# Editing a minibinder against a bacterial response regulator

The target, a bacterial response regulator receiver protein: MDIVLNLSLKILLAEDNVINQKVASQMLKQLGLKADLATNGLEVLDALRHQQYDVVLMDVQMPEMDGIEATRQIRQEWNQENSPWIIAVTANTIGGVREECLNVGMNDFISKPLNKDVLMEALSKCPASTPVSLTVNEQQSVE

The starting design, a 65-residue minibinder: QNYDGYEYYRIPLDDDDPENDALVLIVMVDGKWEYKYFSYYKERKEIGTDSPEEIARELFKRLAQ

Computed backbone of the complex, before any changes:
Amino acid sequence: MDIVLNLSLKILLAEDNVINQKVASQMLKQLGLKADLATNGLEVLDALRHQQYDVVLMDVQMPEMDGIEATRQIRQEWNQENSPWIIAVTANTIGGVREECLNVGMNDFISKPLNKDVLMEALSKCPASTPVSLTVNEQQSVE
Amino acid sequence: QNYDGYEYYRIPLDDDDPENDALVLIVMVDGKWEYKYFSYYKERKEIGTDSPEEIARELFKRLAQ
């Protein structure tokens, strides 16, 4: 079965590099999606205080506040019901970075550079990406 | 359809100088995905077409050799 994305996903892209921001934004646009931008972990927190997002594409290494510290604060400030799906995005895949990302509450981990297939697959794992009839799954009373 | 082993993006770097656009290819090289950066303006003149898709295809062919 082909991957089907919810085109209404509310995505926050946390990335400090302007070229990477623009490439990822165009990549999302070609998939029929769009994202708001944050350039560091402080801007991610500010954005989350102003609206809910389904997914945060979180660069691990950012100035002012990195993605790990931002995630730790998100998981402390928002309860499970309101907390976004957080996908770690990093060029550094060694030195226990994956374990650290998962330990602070990130939901997925992908490496740079992104491409459309990797991005599409990672986004499809977000609970809000479930195709039409999502409300039935959210009841969970039948489990 | 430009996903035949690569992706490409034309990226404005300076709103006041559209001639300074980057052309970024995402390609598989030696088993690893890599970004490859080019000057759109330079490659347009060298290759002889205004089409970012045709430019990217030619650049990919050169990288695959």

The site combined a helical surface of the target, including Ile19, Asn20, Lys22, Val23, Gln26 and Met27, with the loop from Pro113 to Asn115 and neighboring Lys116. The binder met it with three strands. The first brought Glu7, Tyr9, Arg10 and Ile11 to the interface, the second Val24, and the third Trp33, Tyr35 and Tyr37.

Every structure and binding effect described here was computed, not measured. Each step edited the best design so far, called the working design.

## 1. Y9S/R10K

The binder's Tyr9 lay against target Val23, Gln26 and Met27, while the backbone of Arg10 hydrogen-bonded to Gln26. With Y9S/R10K, the binder was predicted to grip the target worse, and the edits were dropped. No reliable bound arrangement emerged, perhaps because serine is too small to cover the same surface as a ring.

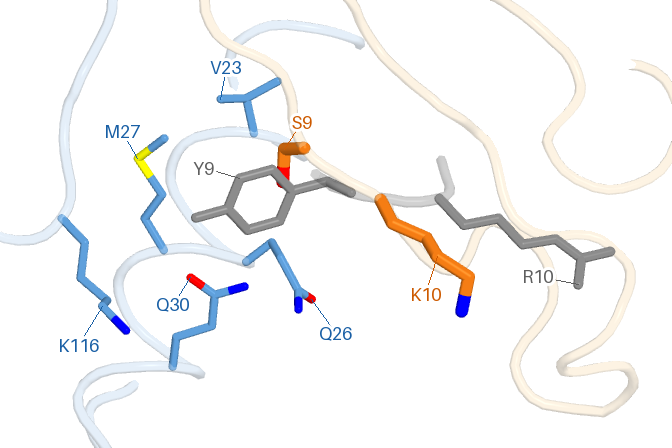
Y9S/R10K near target Val23, Gln26 and Met27, with old side chains gray, new ones orange and target residues blue. Throughout, dashed lines are the polar contacts of just the one model drawn; some don't hold up in repeat predictions, and the text doesn't count them.

## 2. P18F/I26A

Pro18, in a binder loop, had no lasting target contact, and second-strand Ile26 only grazed target Val23, Met27, Leu114 and Asn115. According to the model, P18F/I26A likely diminished binding. The variant's placement was uncertain. Losing a rigid proline or a strand-favoring isoleucine may have unsettled the binder's own fold.

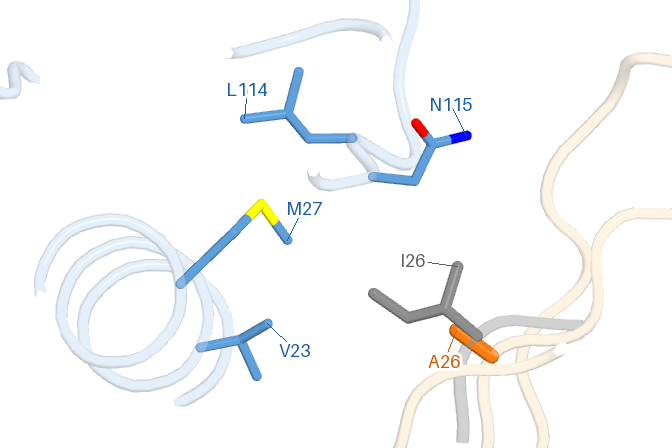
I26A laid onto the earlier pose, beside target Val23, Met27, Leu114 and Asn115.

## 3. Y9D/R10Y

This step put an acid in place of Tyr9, on the target helix, and a ring in place of Arg10, whose backbone bonded to target Gln26. The variant showed reduced predicted binding, so the starting design stayed. It could not be placed with confidence, and aspartate's charge probably suited the greasy target residues Val23 and Met27 poorly.

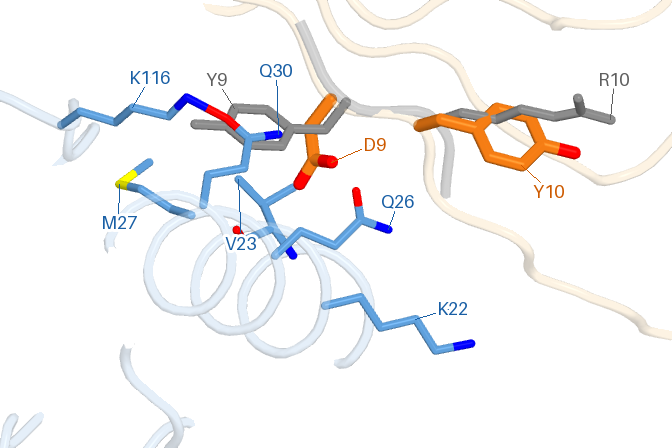
Y9D/R10Y laid onto the earlier pose, near target Lys22, Val23, Gln26 and Met27.

## 4. Y35Q/S51N

Tyr35, on the binder's third strand, rested on target Pro113, while loop residue Ser51 made no regular contact. With Y35Q/S51N, binding was expected to be far better, and this became the working design.

Gln35 still touched Pro113 and added a hydrogen bond to target Asn20, whereas Asn51 stayed out of the interface. Glutamine's flexible amide can both donate and accept hydrogen bonds, making it a natural partner for asparagine. That was the likelier source of the gain, though neither edit was tried alone.

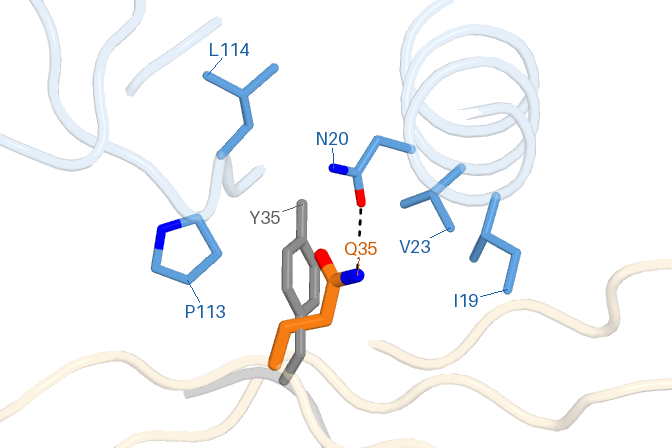
Y35Q among target Ile19, Asn20, Val23 and Pro113.

## 5. N2T/Y9N

The binder's Asn2 brushed target Lys116 from a loop, and Tyr9 still covered target Val23, Gln26 and Met27. With N2T/Y9N, the modelled grip was far worse. No convincing complex formed, plausibly because a short, polar asparagine could not replace the ring's broad packing surface.

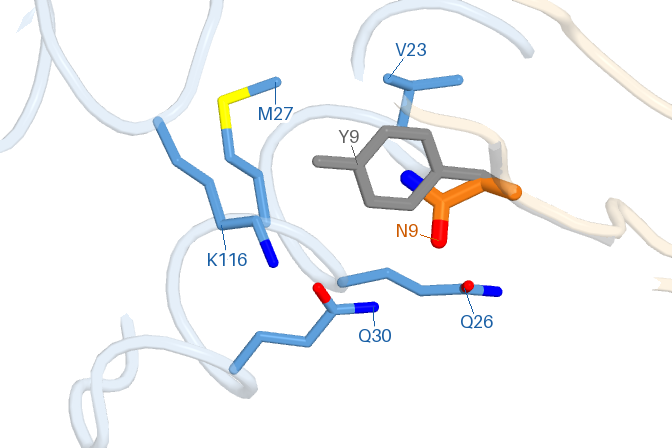
Y9N laid onto the earlier pose, facing target Val23, Gln26 and Met27.

## 6. W33P/Q35Y

Third-strand Trp33 and Gln35 both touched target Pro113, and Gln35 also bonded to target Asn20. The model suggested that W33P/Q35Y greatly diminished binding.

Both new residues still met Pro113, and Tyr35 reached target Val23, but the hydrogen bond disappeared. The binder's Ile26 also lost the packing it had by then gained on Pro113. The missing bond fitted the reading of step 4, although proline, which lacks a backbone NH, may also have distorted the strand.

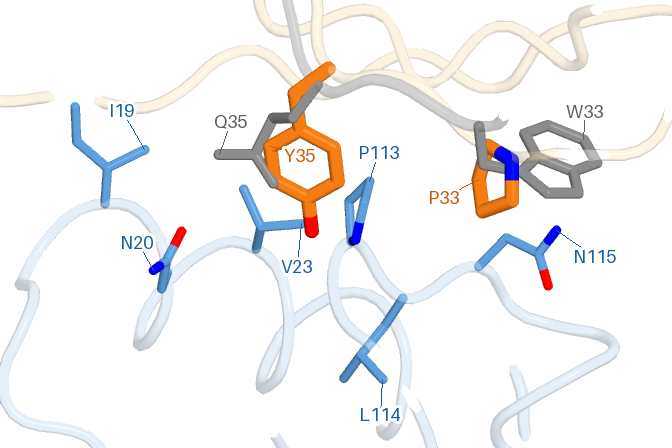
W33P/Q35Y beside target Asn20, Val23 and Pro113.

## 7. Y3F/Y9F

Two binder tyrosines lost their hydroxyls: Tyr3, in a loop without stable target contact, and Tyr9, on the target helix. The Y3F/Y9F variant showed reduced computed binding. Phe9 still lay against target Val23, Gln26 and Met27, and Phe3 gained no partner, so the contacts did not explain the decline.

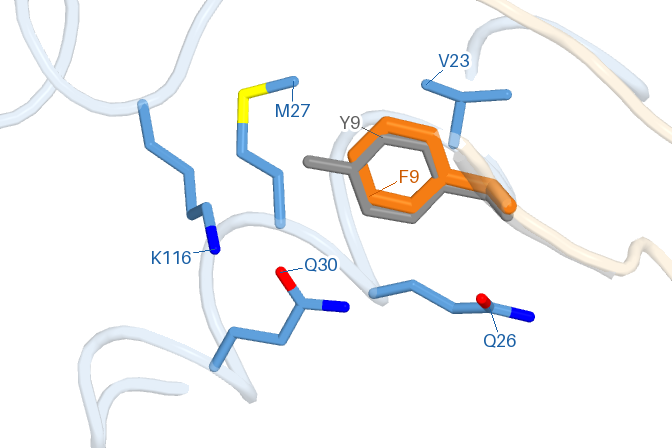
Y9F against target Val23, Gln26 and Met27.

## 8. P12D/E34Y

The binder's loop residue Pro12 hydrogen-bonded through its backbone to target Lys22, and third-strand Glu34 skimmed target Pro113. With P12D/E34Y, binding was expected to be poorer. Both contacts survived, leaving no clear cause, though the loop may have become floppier without its proline.

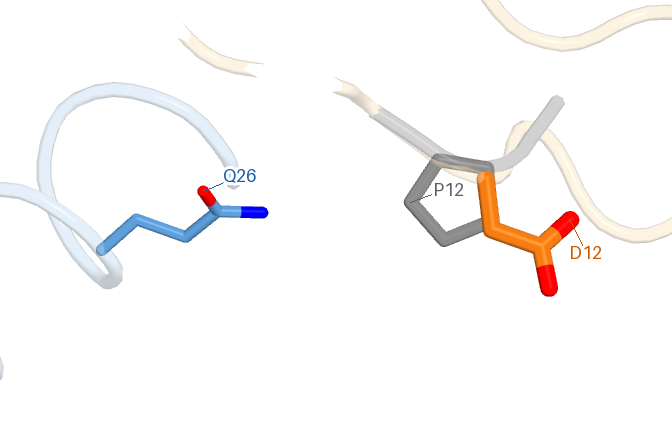
P12D with target Gln26 nearby.

## 9. Y8L/I26F

First-strand Tyr8 lightly touched target Gln30, while the binder's Ile26 sat against target Pro113. With Y8L/I26F, the predicted grip was much weaker.

Leu8 held no contact. Phe26 reached target Val23 and Met27 as well as Pro113, but the binder's Glu7 lost its packing on target Asn115 and Lys116, along with its hydrogen bond. The bulkier ring may have won its contacts by pushing another part of the interface apart.

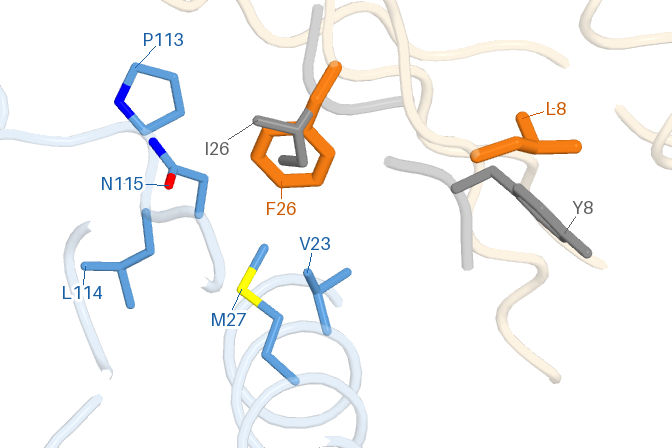
Y8L/I26F near target Val23, Met27, Pro113 and Asn115.

## 10. N2E/I11V

The binder's Asn2 just reached target Lys116, and first-strand Ile11 leaned on target Lys22 and Val23. By the model's account, N2E/I11V likely had little effect on binding, and it was not adopted. Glu2 made no steady contact, and the shorter Val11 kept only Lys22. The lost contacts apparently mattered little, unless the edits offset each other.

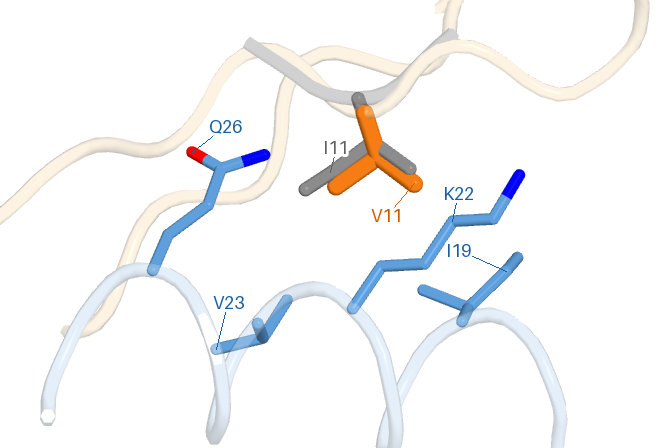
I11V beside target Ile19, Lys22, Val23 and Gln26.

## 11. Y9H/L13M

The binder's Tyr9 covered its usual helical patch, and loop residue Leu13 touched target Ile19. The Y9H/L13M variant showed sharply reduced predicted binding. Its position on the target was unresolved. Histidine is aromatic but smaller and more polar than tyrosine, so a ring alone may not suffice, though Met13 could also have contributed.

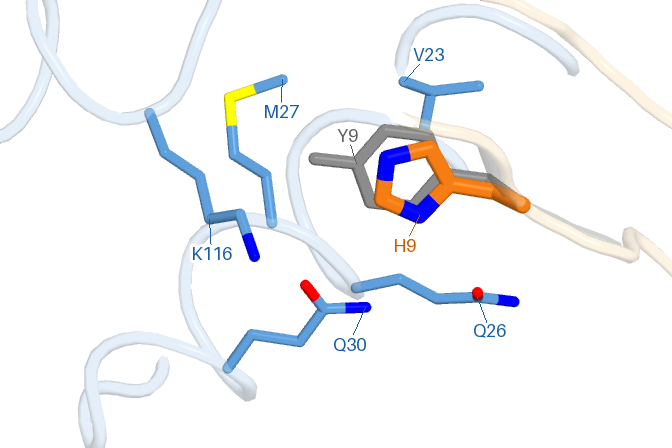
Y9H laid onto the earlier pose, near target Val23, Gln26 and Met27.

## 12. R10Y/N20K

Arg10 bonded through its backbone to target Gln26, while the binder's own Asn20 sat in a loop with no lasting target contact. With R10Y/N20K, binding was expected to be better, and both edits joined the working design.

Tyr10 kept the backbone bond and Lys20 found no partner, so the contacts left the gain unexplained. Tyrosine favors strands and may have steadied this one. The result also pointed to Y9D as the likelier problem in step 3.

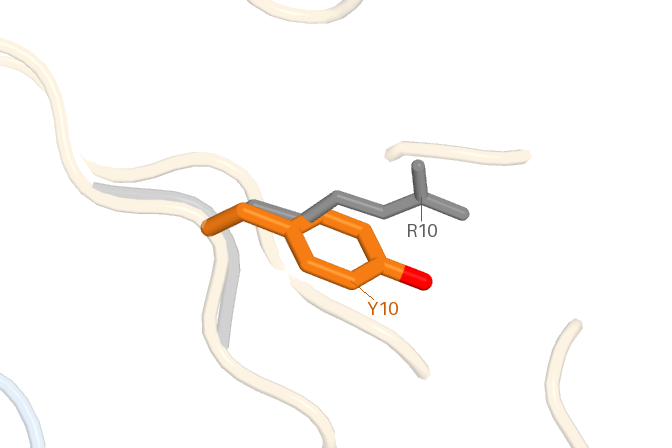
R10Y, with no target residue near enough to be drawn.

## 13. Y9T/I26Q

Polar side chains replaced the binder's Tyr9, on target Val23, Gln26 and Met27, and its Ile26, on target Pro113. With Y9T/I26Q, the binder gripped far worse in the model. It had no dependable pose, possibly because two hydrophobic contacts were weakened at once.

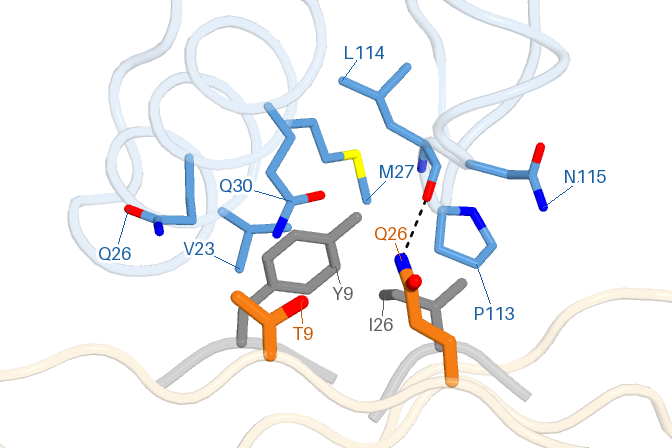
Y9T/I26Q near target Val23, Gln26, Met27 and Pro113.

## 14. Y9S/Y10Q

This step removed adjacent binder rings: Tyr9, packed against the target helix, and Tyr10, whose backbone bonded to target Gln26. The calculations indicated that Y9S/Y10Q diminished binding severely. As in step 1, a variant carrying Ser9 could not be placed reliably, again implicating the loss of Tyr9.

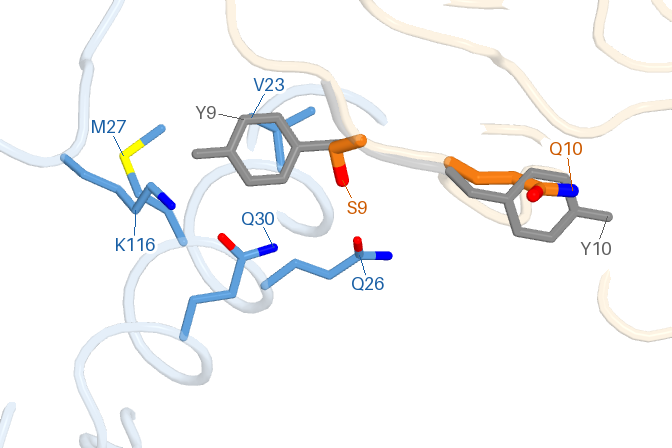
Y9S/Y10Q laid onto the earlier pose, by target Val23, Gln26 and Met27.

## 15. I11F/M28N

The binder's Ile11 touched target Lys22 and Val23, while second-strand Met28 made no consistent contact. The I11F/M28N variant showed improved predicted binding and became the working design.

Phe11 kept both contacts and added target Ile19 and Gln26, spanning about two turns of helix. Asn28 remained uninvolved, so the ring's wider coverage probably explained the gain, although the edits were not separated.

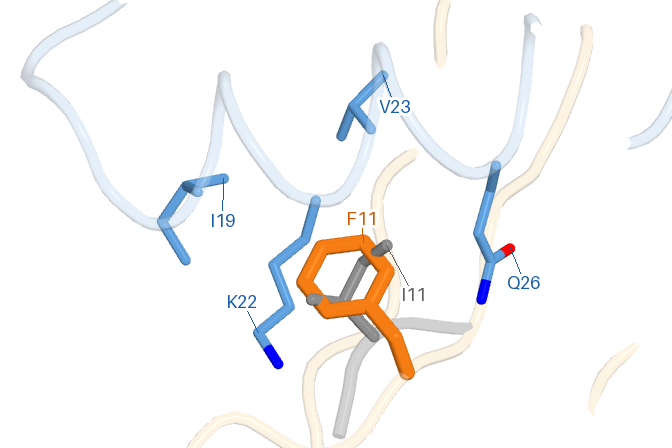
I11F against target Ile19, Lys22, Val23 and Gln26, with the old binder laid onto the new pose.

## 16. E7D/F11L

First-strand Glu7 lay against target Asn115 and Lys116 and hydrogen-bonded to the latter's backbone, while Phe11 spanned the target helix. With E7D/F11L, binding was expected to be poorer. Asp7 only grazed Lys116, and Leu11 lost target Gln26. Aspartate kept the charge and leucine the greasiness, so the likely shortfall was reach.

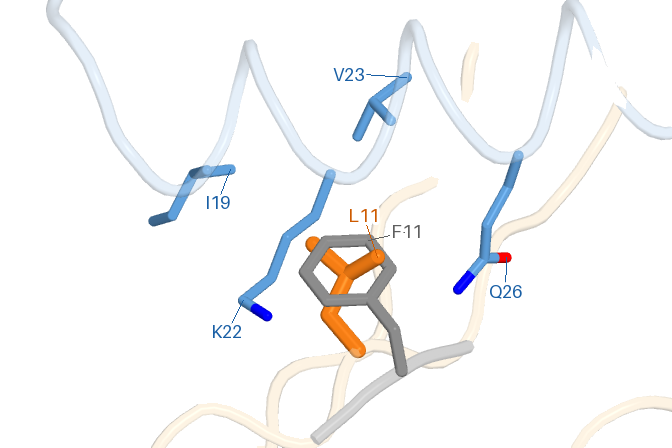
F11L beside target Ile19, Lys22, Val23 and Gln26.

## 17. Y6L/E7S

On the binder's first strand, Tyr6 rested on target Val142, and Glu7 held target Asn115 and Lys116. With Y6L/E7S, the predicted grip was far worse, and the working design stood. No trustworthy pose emerged. Serine was probably too short to make glutamate's hydrogen bond, and losing the neighboring ring may have added to the cost.

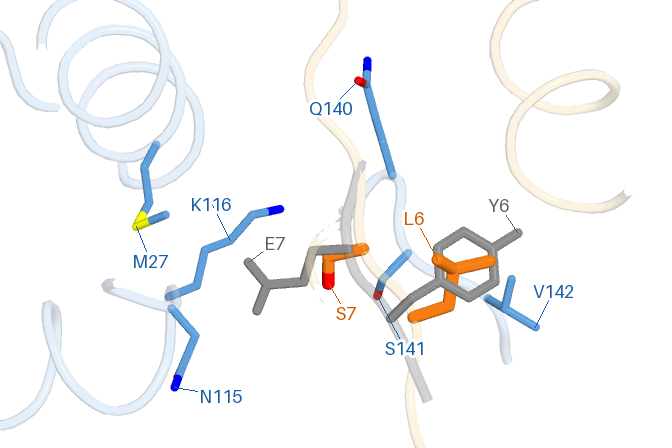
Y6L/E7S laid onto the earlier pose, near target Asn115, Lys116 and Val142.

## What this target wants

The best design came from step 15 and carried R10Y/I11F/N20K/M28N/Y35Q/S51N. It was predicted to bind far better than the start, with a confidently modelled interface.

Its sequence: QNYDGYEYYYFPLDDDDPEKDALVLIVNVDGKWEQKYFSYYKERKEIGTDNPEEIARELFKRLAQ

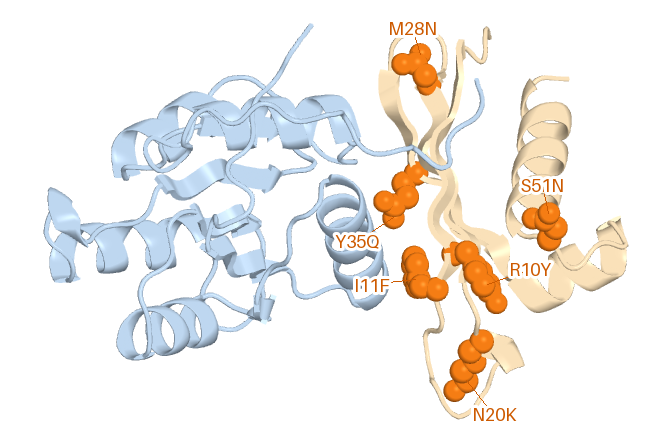
The final complex, with the target pale blue, the binder pale orange and side chains changed from the start as orange spheres.

The predictions favored broad aromatic side chains against the target helix: tyrosine at binder position 9, over Val23, Gln26 and Met27, and phenylalanine at 11, stretching from Ile19 to Gln26. They also favored long polar side chains able to reach a partner: glutamate at 7 for the backbone of target Lys116, and glutamine at 35 for target Asn20.

In support, the backbones of binder positions 10 and 12 bonded to target Gln26 and Lys22. The binder's Ile26 and Trp33 covered target Pro113, and its Val24 and Tyr37 met target Val23 and Ile19. Its Tyr6 and Tyr8 rested on target Val142 and Gln140.

Because edits came in pairs, the firmest warning was the most repeated one: every variant that replaced Tyr9 had poorer predicted binding, and only phenylalanine preserved a credible pose. More tentatively, the predictions argued against shortening Glu7, replacing Ile26 with something tiny, polar or bulky, removing loop prolines, or putting a proline into the third strand.